The target is the large ribosomal subunit protein bL21 from Bacteroidota, shown here as a sequence that may be only one domain of it.

Target sequence: MFAIVELGGKQFKITEGKKLYIDRLNAELESILEVDKVYLIANDEGVKVGKPIVEGAKVTIKVLEHLKGPKVTVFKKKRRKGYRVKKGFRPYLTKVEVLNIKA

Starting nanobody (VHH), the first parent sequence: QVQLVESGGGLVQAGGSLRLSCTASGYTSSPRVVAWYRQAPGKERELVAAILRDDDTFYADSVKGRFTISRDNTKNTVSLQMDSLKPEDTAVYYCNAGKRKDGFMNQKQFWGQGTQVTVSS

Residues are numbered sequentially along each chain. Nothing here was measured: the structures are computed models, and whether a change raises, lowers or preserves binding was also judged by computation.

## Mutant 1: positions 53, 56, 58 and 104

This mutant carries four substitutions: R to K at position 53, D to S at position 56, F to L at position 58 and F to V at position 104. Predicted affinity falls sharply, so the parent sequence stays. In the parent, R53 in CDR2 forms a salt bridge with target E34, D56 pairs with target K58 and K102, and F58 rests against target L99. F104 in CDR3 reaches a largely nonpolar patch that includes target L7, L25, L33 and I61. The mutant's modelled pose is too uncertain to read new contacts. Valine's smaller side chain probably fills that patch less well, but four changes came together and none can be singled out.

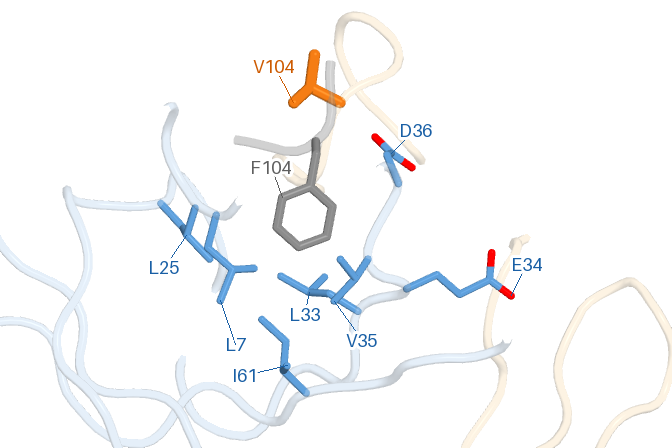
F to V at position 104, with the old side chain in gray, the new one in orange and target residues L7, L25, L33, E34, V35, D36 and I61 in blue. Only one of the repeated predictions is pictured each time, with dashes for its possible hydrogen bonds; the text follows the consensus of the predictions, so the two can differ.

## Mutant 2: positions 53, 56, 58 and 104

The same positions change again: R to K at position 53, D to H at position 56, F to I at position 58 and F to L at position 104. Again predicted affinity drops steeply, and the parent sequence is kept. The model does not settle on a reliable pose, so only the old contacts can be discussed. Leucine and isoleucine are nonpolar but lack an aromatic ring, which may cost contact at target L99 and around target L25 and L33. How much each substitution contributes is unknown.

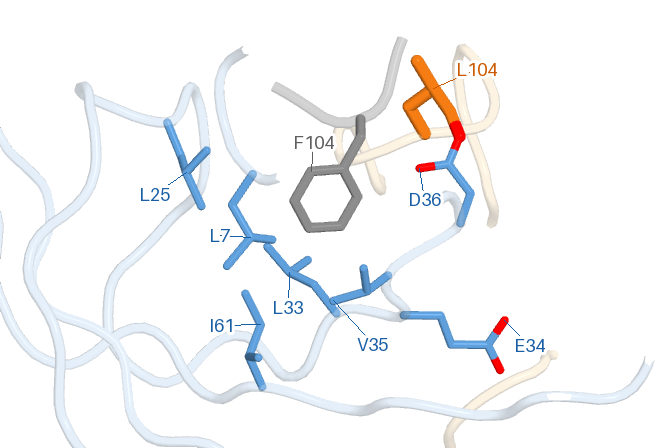
F to L at position 104, near target residues L7, L25, L33, E34, V35, D36 and I61.

## Mutant 3: positions 32, 53, 100 and 105

Here the substitutions are R to H at position 32, R to G at position 53, R to S at position 100 and M to I at position 105. Predicted affinity falls by a wide margin, leaving the parent sequence in place. In the parent, R32 in CDR1 and R53 both form salt bridges with target E34, while R100 in CDR3 does so with target D36. M105 touches target L7, G8 and L25. The new pose is unreliable, but glycine and serine carry no charge to offer these acidic residues, a likely part of the loss.

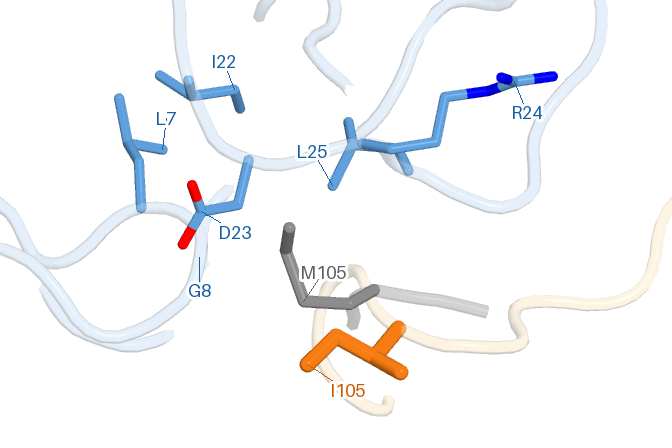
M to I at position 105, with target residues L7, G8, I22, D23, R24 and L25.

## Mutant 4: positions 33, 53, 54 and 104

Four substitutions are combined: V to A at position 33, R to I at position 53, D to V at position 54 and F to M at position 104. The predicted affinity falls heavily, and the parent sequence carries on. V33 in CDR1 had lain against target I32, and D54 in CDR2 had paired with target K58. No dependable pose shows what replaces those contacts. At position 104, a flexible chain may be a poor stand-in for the aromatic ring, though the other three changes could matter as much.

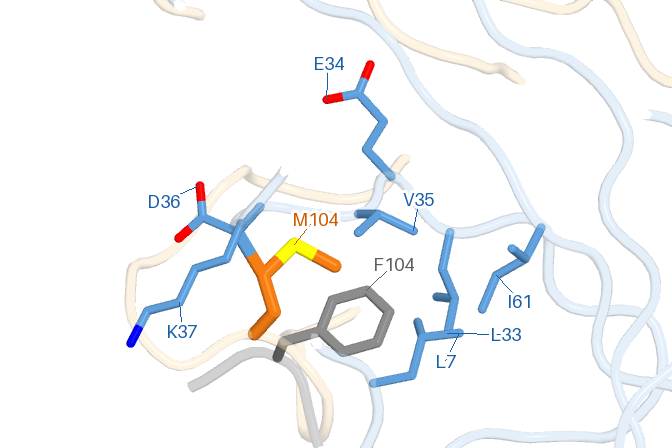
F to M at position 104, beside target residues L7, L33, E34, V35, D36, K37 and I61.

## Mutant 5: position 105

A single substitution, M to R at position 105, leaves predicted affinity about level, and the parent sequence is not replaced. The backbone hydrogen bond between residue 105 and target N26 survives. The arginine side chain adds a hydrogen bond to the backbone of target G8 but gives up contact with target L7 and L25. Elsewhere, R32 gains a salt bridge with target D36, while F104 loses its contacts with target E34 and I61. These gains and losses plausibly offset each other.

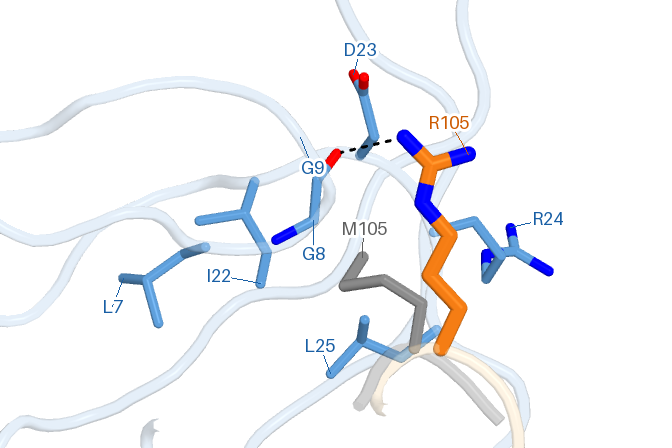
M to R at position 105, with target residues L7, G8, G9, I22, D23, R24 and L25.

## Mutant 6: positions 52, 53, 104 and 109

This mutant combines L to S at position 52, R to G at position 53, F to R at position 104 and Q to E at position 109. Predicted affinity falls far below that of the parent sequence, which is retained. In the parent, L52 in CDR2 touches target T60, and Q109 in CDR3 contacts target E28 and hydrogen-bonds to target S31. The mutant's pose cannot be trusted in detail. Placing a charged arginine where F104 met mostly nonpolar residues is a probable problem, but not an isolated one.

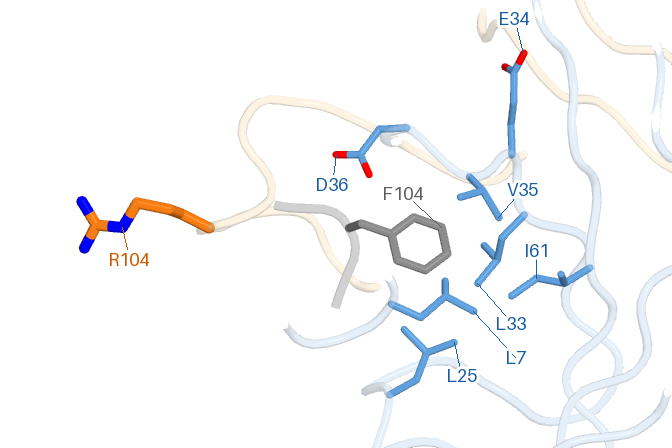
F to R at position 104, laid onto the parent's pose, with target residues L7, L25, L33, E34, V35, D36 and I61.

## Mutant 7: position 52

The only substitution is L to F at position 52. Predicted affinity rises, and this mutant becomes the new parent sequence. Leucine had touched target T60; phenylalanine instead lies against target I32 and the side of E34, and F58 now reaches I32 too. There are costs: R32 loses its salt bridge with E34, V33 loses contact with I32, and D54 sits near the like-charged E34. The larger aromatic surface over I32 likely outweighs them.

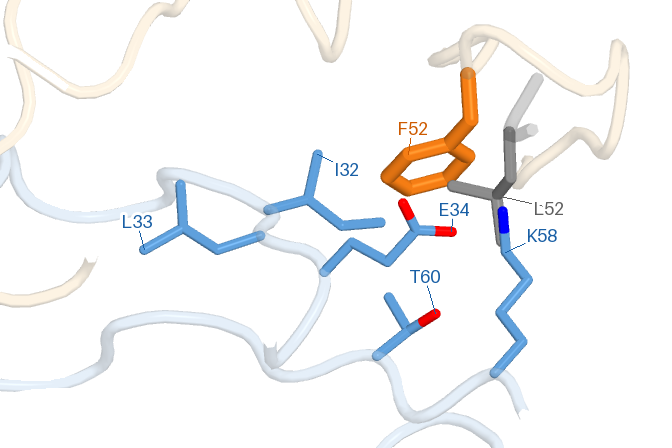
L to F at position 52, with target residues I32, L33, E34, K58 and T60.

## Mutant 8: position 107

One substitution, Q to Y at position 107, is made in CDR3. Predicted affinity falls, so the parent sequence remains. Both side chains lie against target A27 and L33, and the backbone hydrogen bond to target N26 is unchanged. The one listed loss is F104's contact with L33. That is a small difference, and the contacts do not fully explain the result.

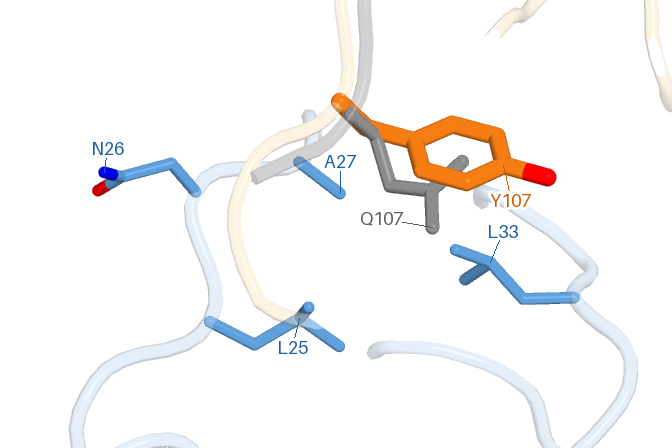
Q to Y at position 107, with target residues L25, N26, A27 and L33.

## Mutant 9: positions 54, 56, 104 and 105

The substitutions are D to V at position 54, D to V at position 56, F to Y at position 104 and M to V at position 105. Predicted affinity collapses relative to the parent sequence, which stays. D54 had paired with target K58, and D56 with target K102. With no settled pose, the new contacts are unknown. Tyrosine keeps the ring at position 104 but brings a polar hydroxyl to a mostly nonpolar patch, one possible contributor among four.

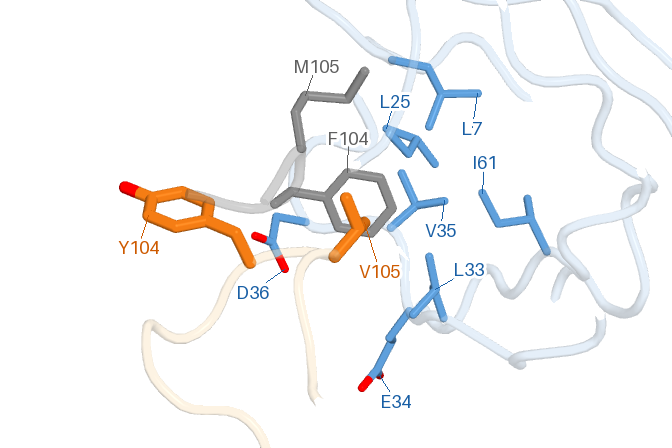
F to Y at position 104 and M to V at position 105, with target residues L7, L25, L33, E34, V35, D36 and I61.

## Mutant 10: positions 56, 58, 105 and 109

Together come D to N at position 56, F to Y at position 58, M to R at position 105 and Q to H at position 109. Predicted affinity rises, and the mutant becomes the parent sequence. N56 swaps a salt bridge with target K102 for a hydrogen bond and also touches target K58. Y58 keeps its contacts with target I32 and L99. R105 hydrogen-bonds to the backbone of target G8, and H109 keeps the hydrogen bond to the backbone of target E28 while losing the one to S31. F104 loses contact with target V35 and I61. The gain belongs to the set; polar side chains that still meet their partners may help.

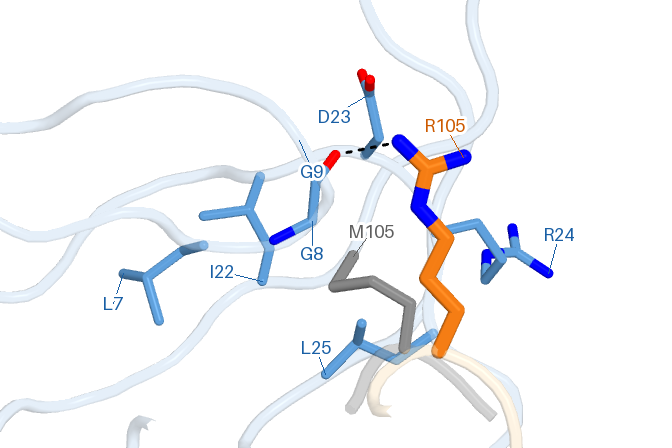
M to R at position 105, with target residues L7, G8, G9, I22, D23, R24 and L25.

## Mutant 11: position 107

Q to Y at position 107 is tried again, alone, on the new parent sequence. Predicted affinity falls sharply, and the parent is kept. Tyrosine again matches glutamine's contacts with target N26, A27 and L33. Nearby, F104 loses contact with L33 and R105 loses contact with target L25. Those losses point to some disturbance in CDR3, but they hardly account for so large a drop.

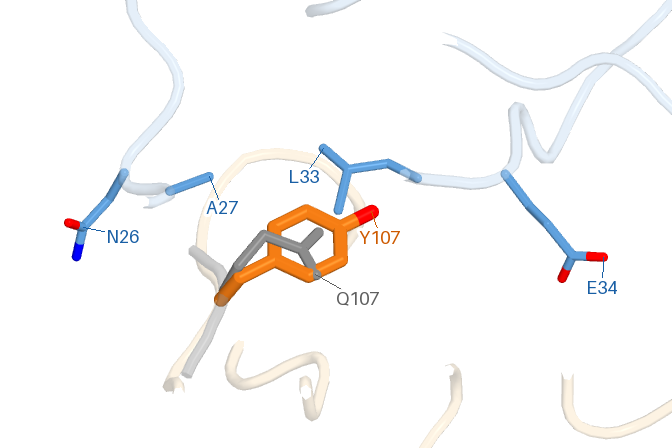
Q to Y at position 107, with target residues N26, A27, L33 and E34.

## Mutant 12: positions 50, 54, 100 and 109

This mutant has A to E at position 50, D to F at position 54, R to F at position 100 and H to R at position 109. Its predicted affinity is far lower, so the parent sequence continues. A50 in CDR2 had rested against target I32, D54 had paired with target K58, and R100 had formed a salt bridge with target D36. The modelled pose is not firm enough to show their replacements. A charged glutamate facing nonpolar I32 is a likely burden, though its share of the loss is unknown.

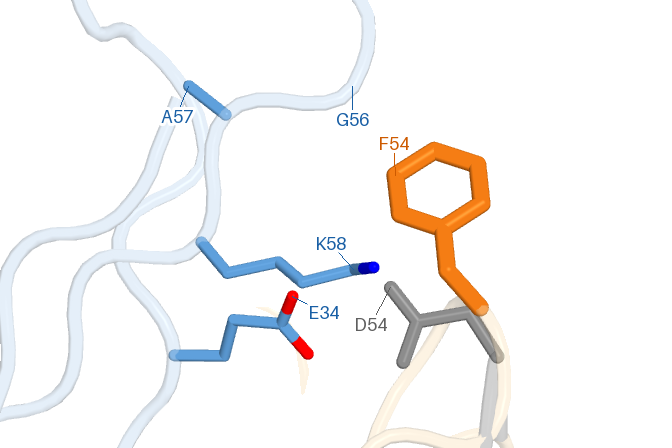
D to F at position 54, with target residues E34, G56, A57 and K58.

## Mutant 13: positions 54, 58, 98 and 107

Four substitutions arrive together: D to S at position 54, Y to W at position 58, G to V at position 98 and Q to Y at position 107. Predicted affinity rises, and this becomes the parent sequence. S54 gives up the salt bridge with target K58 but still touches it, and now hydrogen-bonds to target E34. W58 holds the contacts with target I32 and L99, V98 makes only marginal contact with target L33, and Y107 keeps its earlier contacts. F104 shifts from target L7 and L25 toward G8 and G9. Removing the negative charge beside E34 may help, but no single substitution earns the credit, least of all Y107, which lowered the prediction twice when alone.

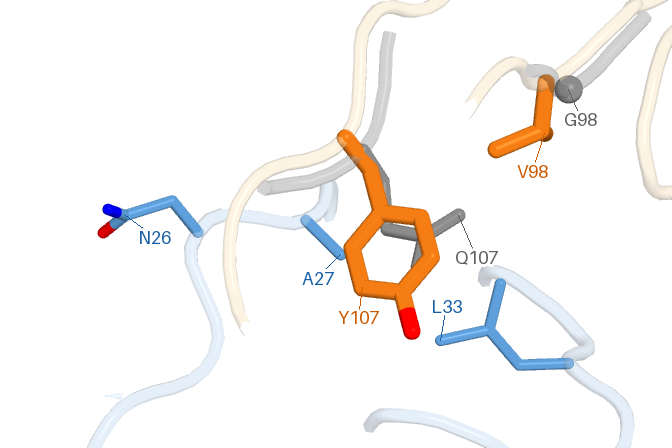
Q to Y at position 107 and G to V at position 98, with target residues N26, A27 and L33.

## Mutant 14: position 109

H to M at position 109 is the sole substitution. Predicted affinity falls sharply, and the parent sequence is unchanged. H109 had touched target A27 and E28 and hydrogen-bonded to the backbone of E28. Methionine touches E28 and S31 but loses that hydrogen bond, and the hydrogen bond from W111 to E28 disappears as well. Losing polar interactions here is the likeliest reason.

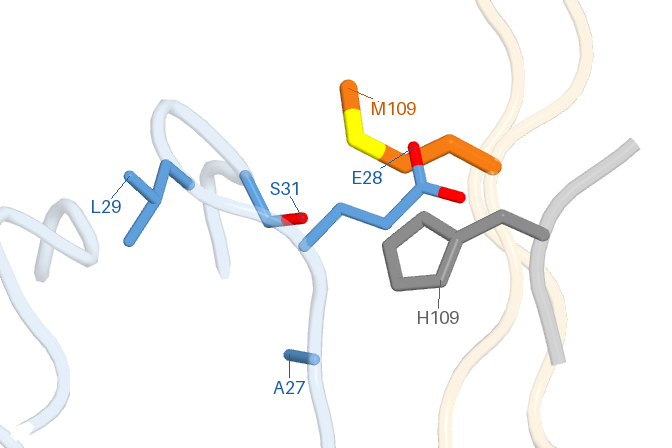
H to M at position 109, with target residues A27, E28, L29 and S31.

## Mutant 15: positions 52, 58, 105 and 109

The set is F to R at position 52, W to V at position 58, R to I at position 105 and H to Y at position 109. Predicted affinity falls by a large amount, and the parent sequence holds. R52 gains a salt bridge with target E34 but loses contact with target I32 and L33. V58 keeps L99 but not I32, and I105 no longer touches target L25. Y109 even adds a hydrogen bond to target S31. The reduced nonpolar contact around I32 probably costs more than the new polar bonds return.

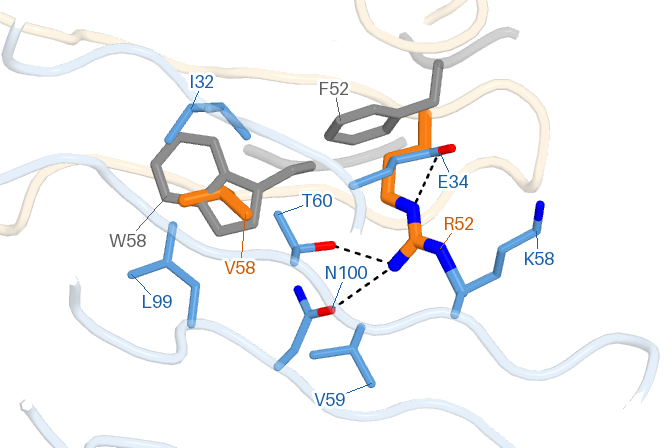
F to R at position 52 and W to V at position 58, with target residues I32, E34, K58, V59, T60, L99 and N100.

## Mutant 16: positions 52, 54, 106 and 107

Now F to Y at position 52, S to R at position 54, N to V at position 106 and Y to H at position 107 are combined. Predicted affinity drops markedly, leaving the parent sequence as it was. In the parent, N106 in CDR3 hydrogen-bonds to target N26, and S54 touches target K58. The new pose is unclear. Valine's side chain cannot form a hydrogen bond with N26, and arginine would bring positive charge near K58; either could contribute.

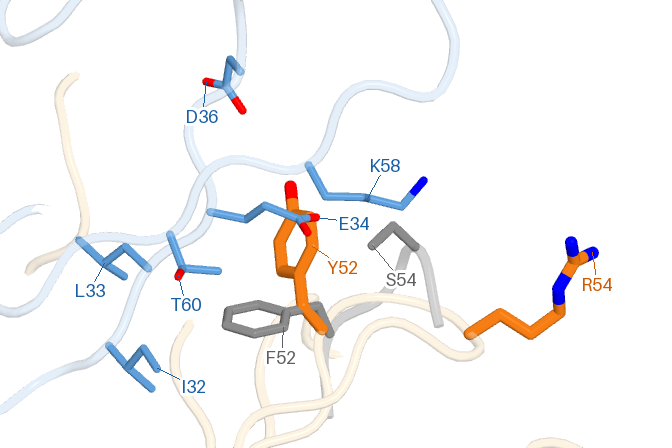
F to Y at position 52 and S to R at position 54, laid onto the parent's pose, with target residues I32, L33, E34, D36, K58 and T60.

## Mutant 17: positions 54, 58, 105 and 107

The substitutions are S to K at position 54, W to K at position 58, R to W at position 105 and Y to E at position 107. Predicted affinity falls steeply, and the parent sequence survives. W58 had covered target I32 and L99, while Y107 had lain against A27 and L33. No trustworthy pose emerges for the mutant. Charged side chains at positions 58 and 107 are poorly suited to those nonpolar neighbors, which may explain part of the drop.

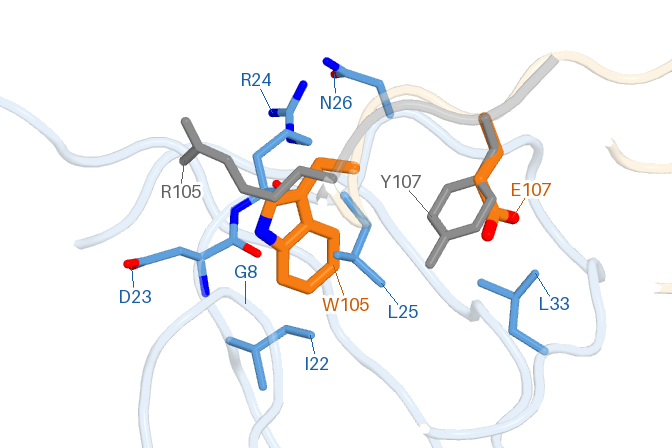
R to W at position 105 and Y to E at position 107, laid onto the parent's pose, with target residues G8, I22, D23, R24, L25, N26 and L33.

## What this target wants from a binder

The overall best is mutant 13, whose predicted affinity is far above that of the starting nanobody.

Final sequence: QVQLVESGGGLVQAGGSLRLSCTASGYTSSPRVVAWYRQAPGKERELVAAIFRSDNTWYADSVKGRFTISRDNTKNTVSLQMDSLKPEDTAVYYCNAVKRKDGFRNYKHFWGQGTQVTVSS

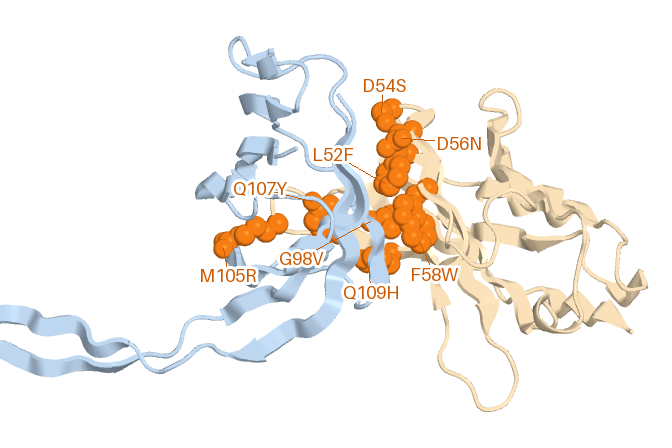
The whole final complex, with the target in pale blue, the binder in pale orange and the side chains that differ from the start as orange spheres.

The predictions favor broad aromatic side chains in CDR2 facing target I32. F52 has the clearest support, since it raised predicted affinity alone. Tyrosine and then tryptophan at position 58 appear only in improved sets, while aliphatic or charged replacements there appear only in sets that fell.

Beside target E34 and K58, small or neutral polar residues look suitable: S54 and N56 both came in with gains. Bulky, nonpolar or positively charged choices at position 54 accompanied losses, always with other changes.

In CDR3, the predictions favor keeping F104, because every set that replaced it fell, though it was never tested alone. Position 105 tolerates arginine, which was neutral by itself. Position 109 favors histidine over methionine, the one comparison isolated there. Y107 depends on its surroundings: it hurt alone, yet belongs to the best design.

Finally, R32 and R100 both meet target D36 in the final model, so keeping those positive charges is sensible, if untested one by one. The main things to avoid are charges placed against I32 and L99, and the loss of polar contact with E28.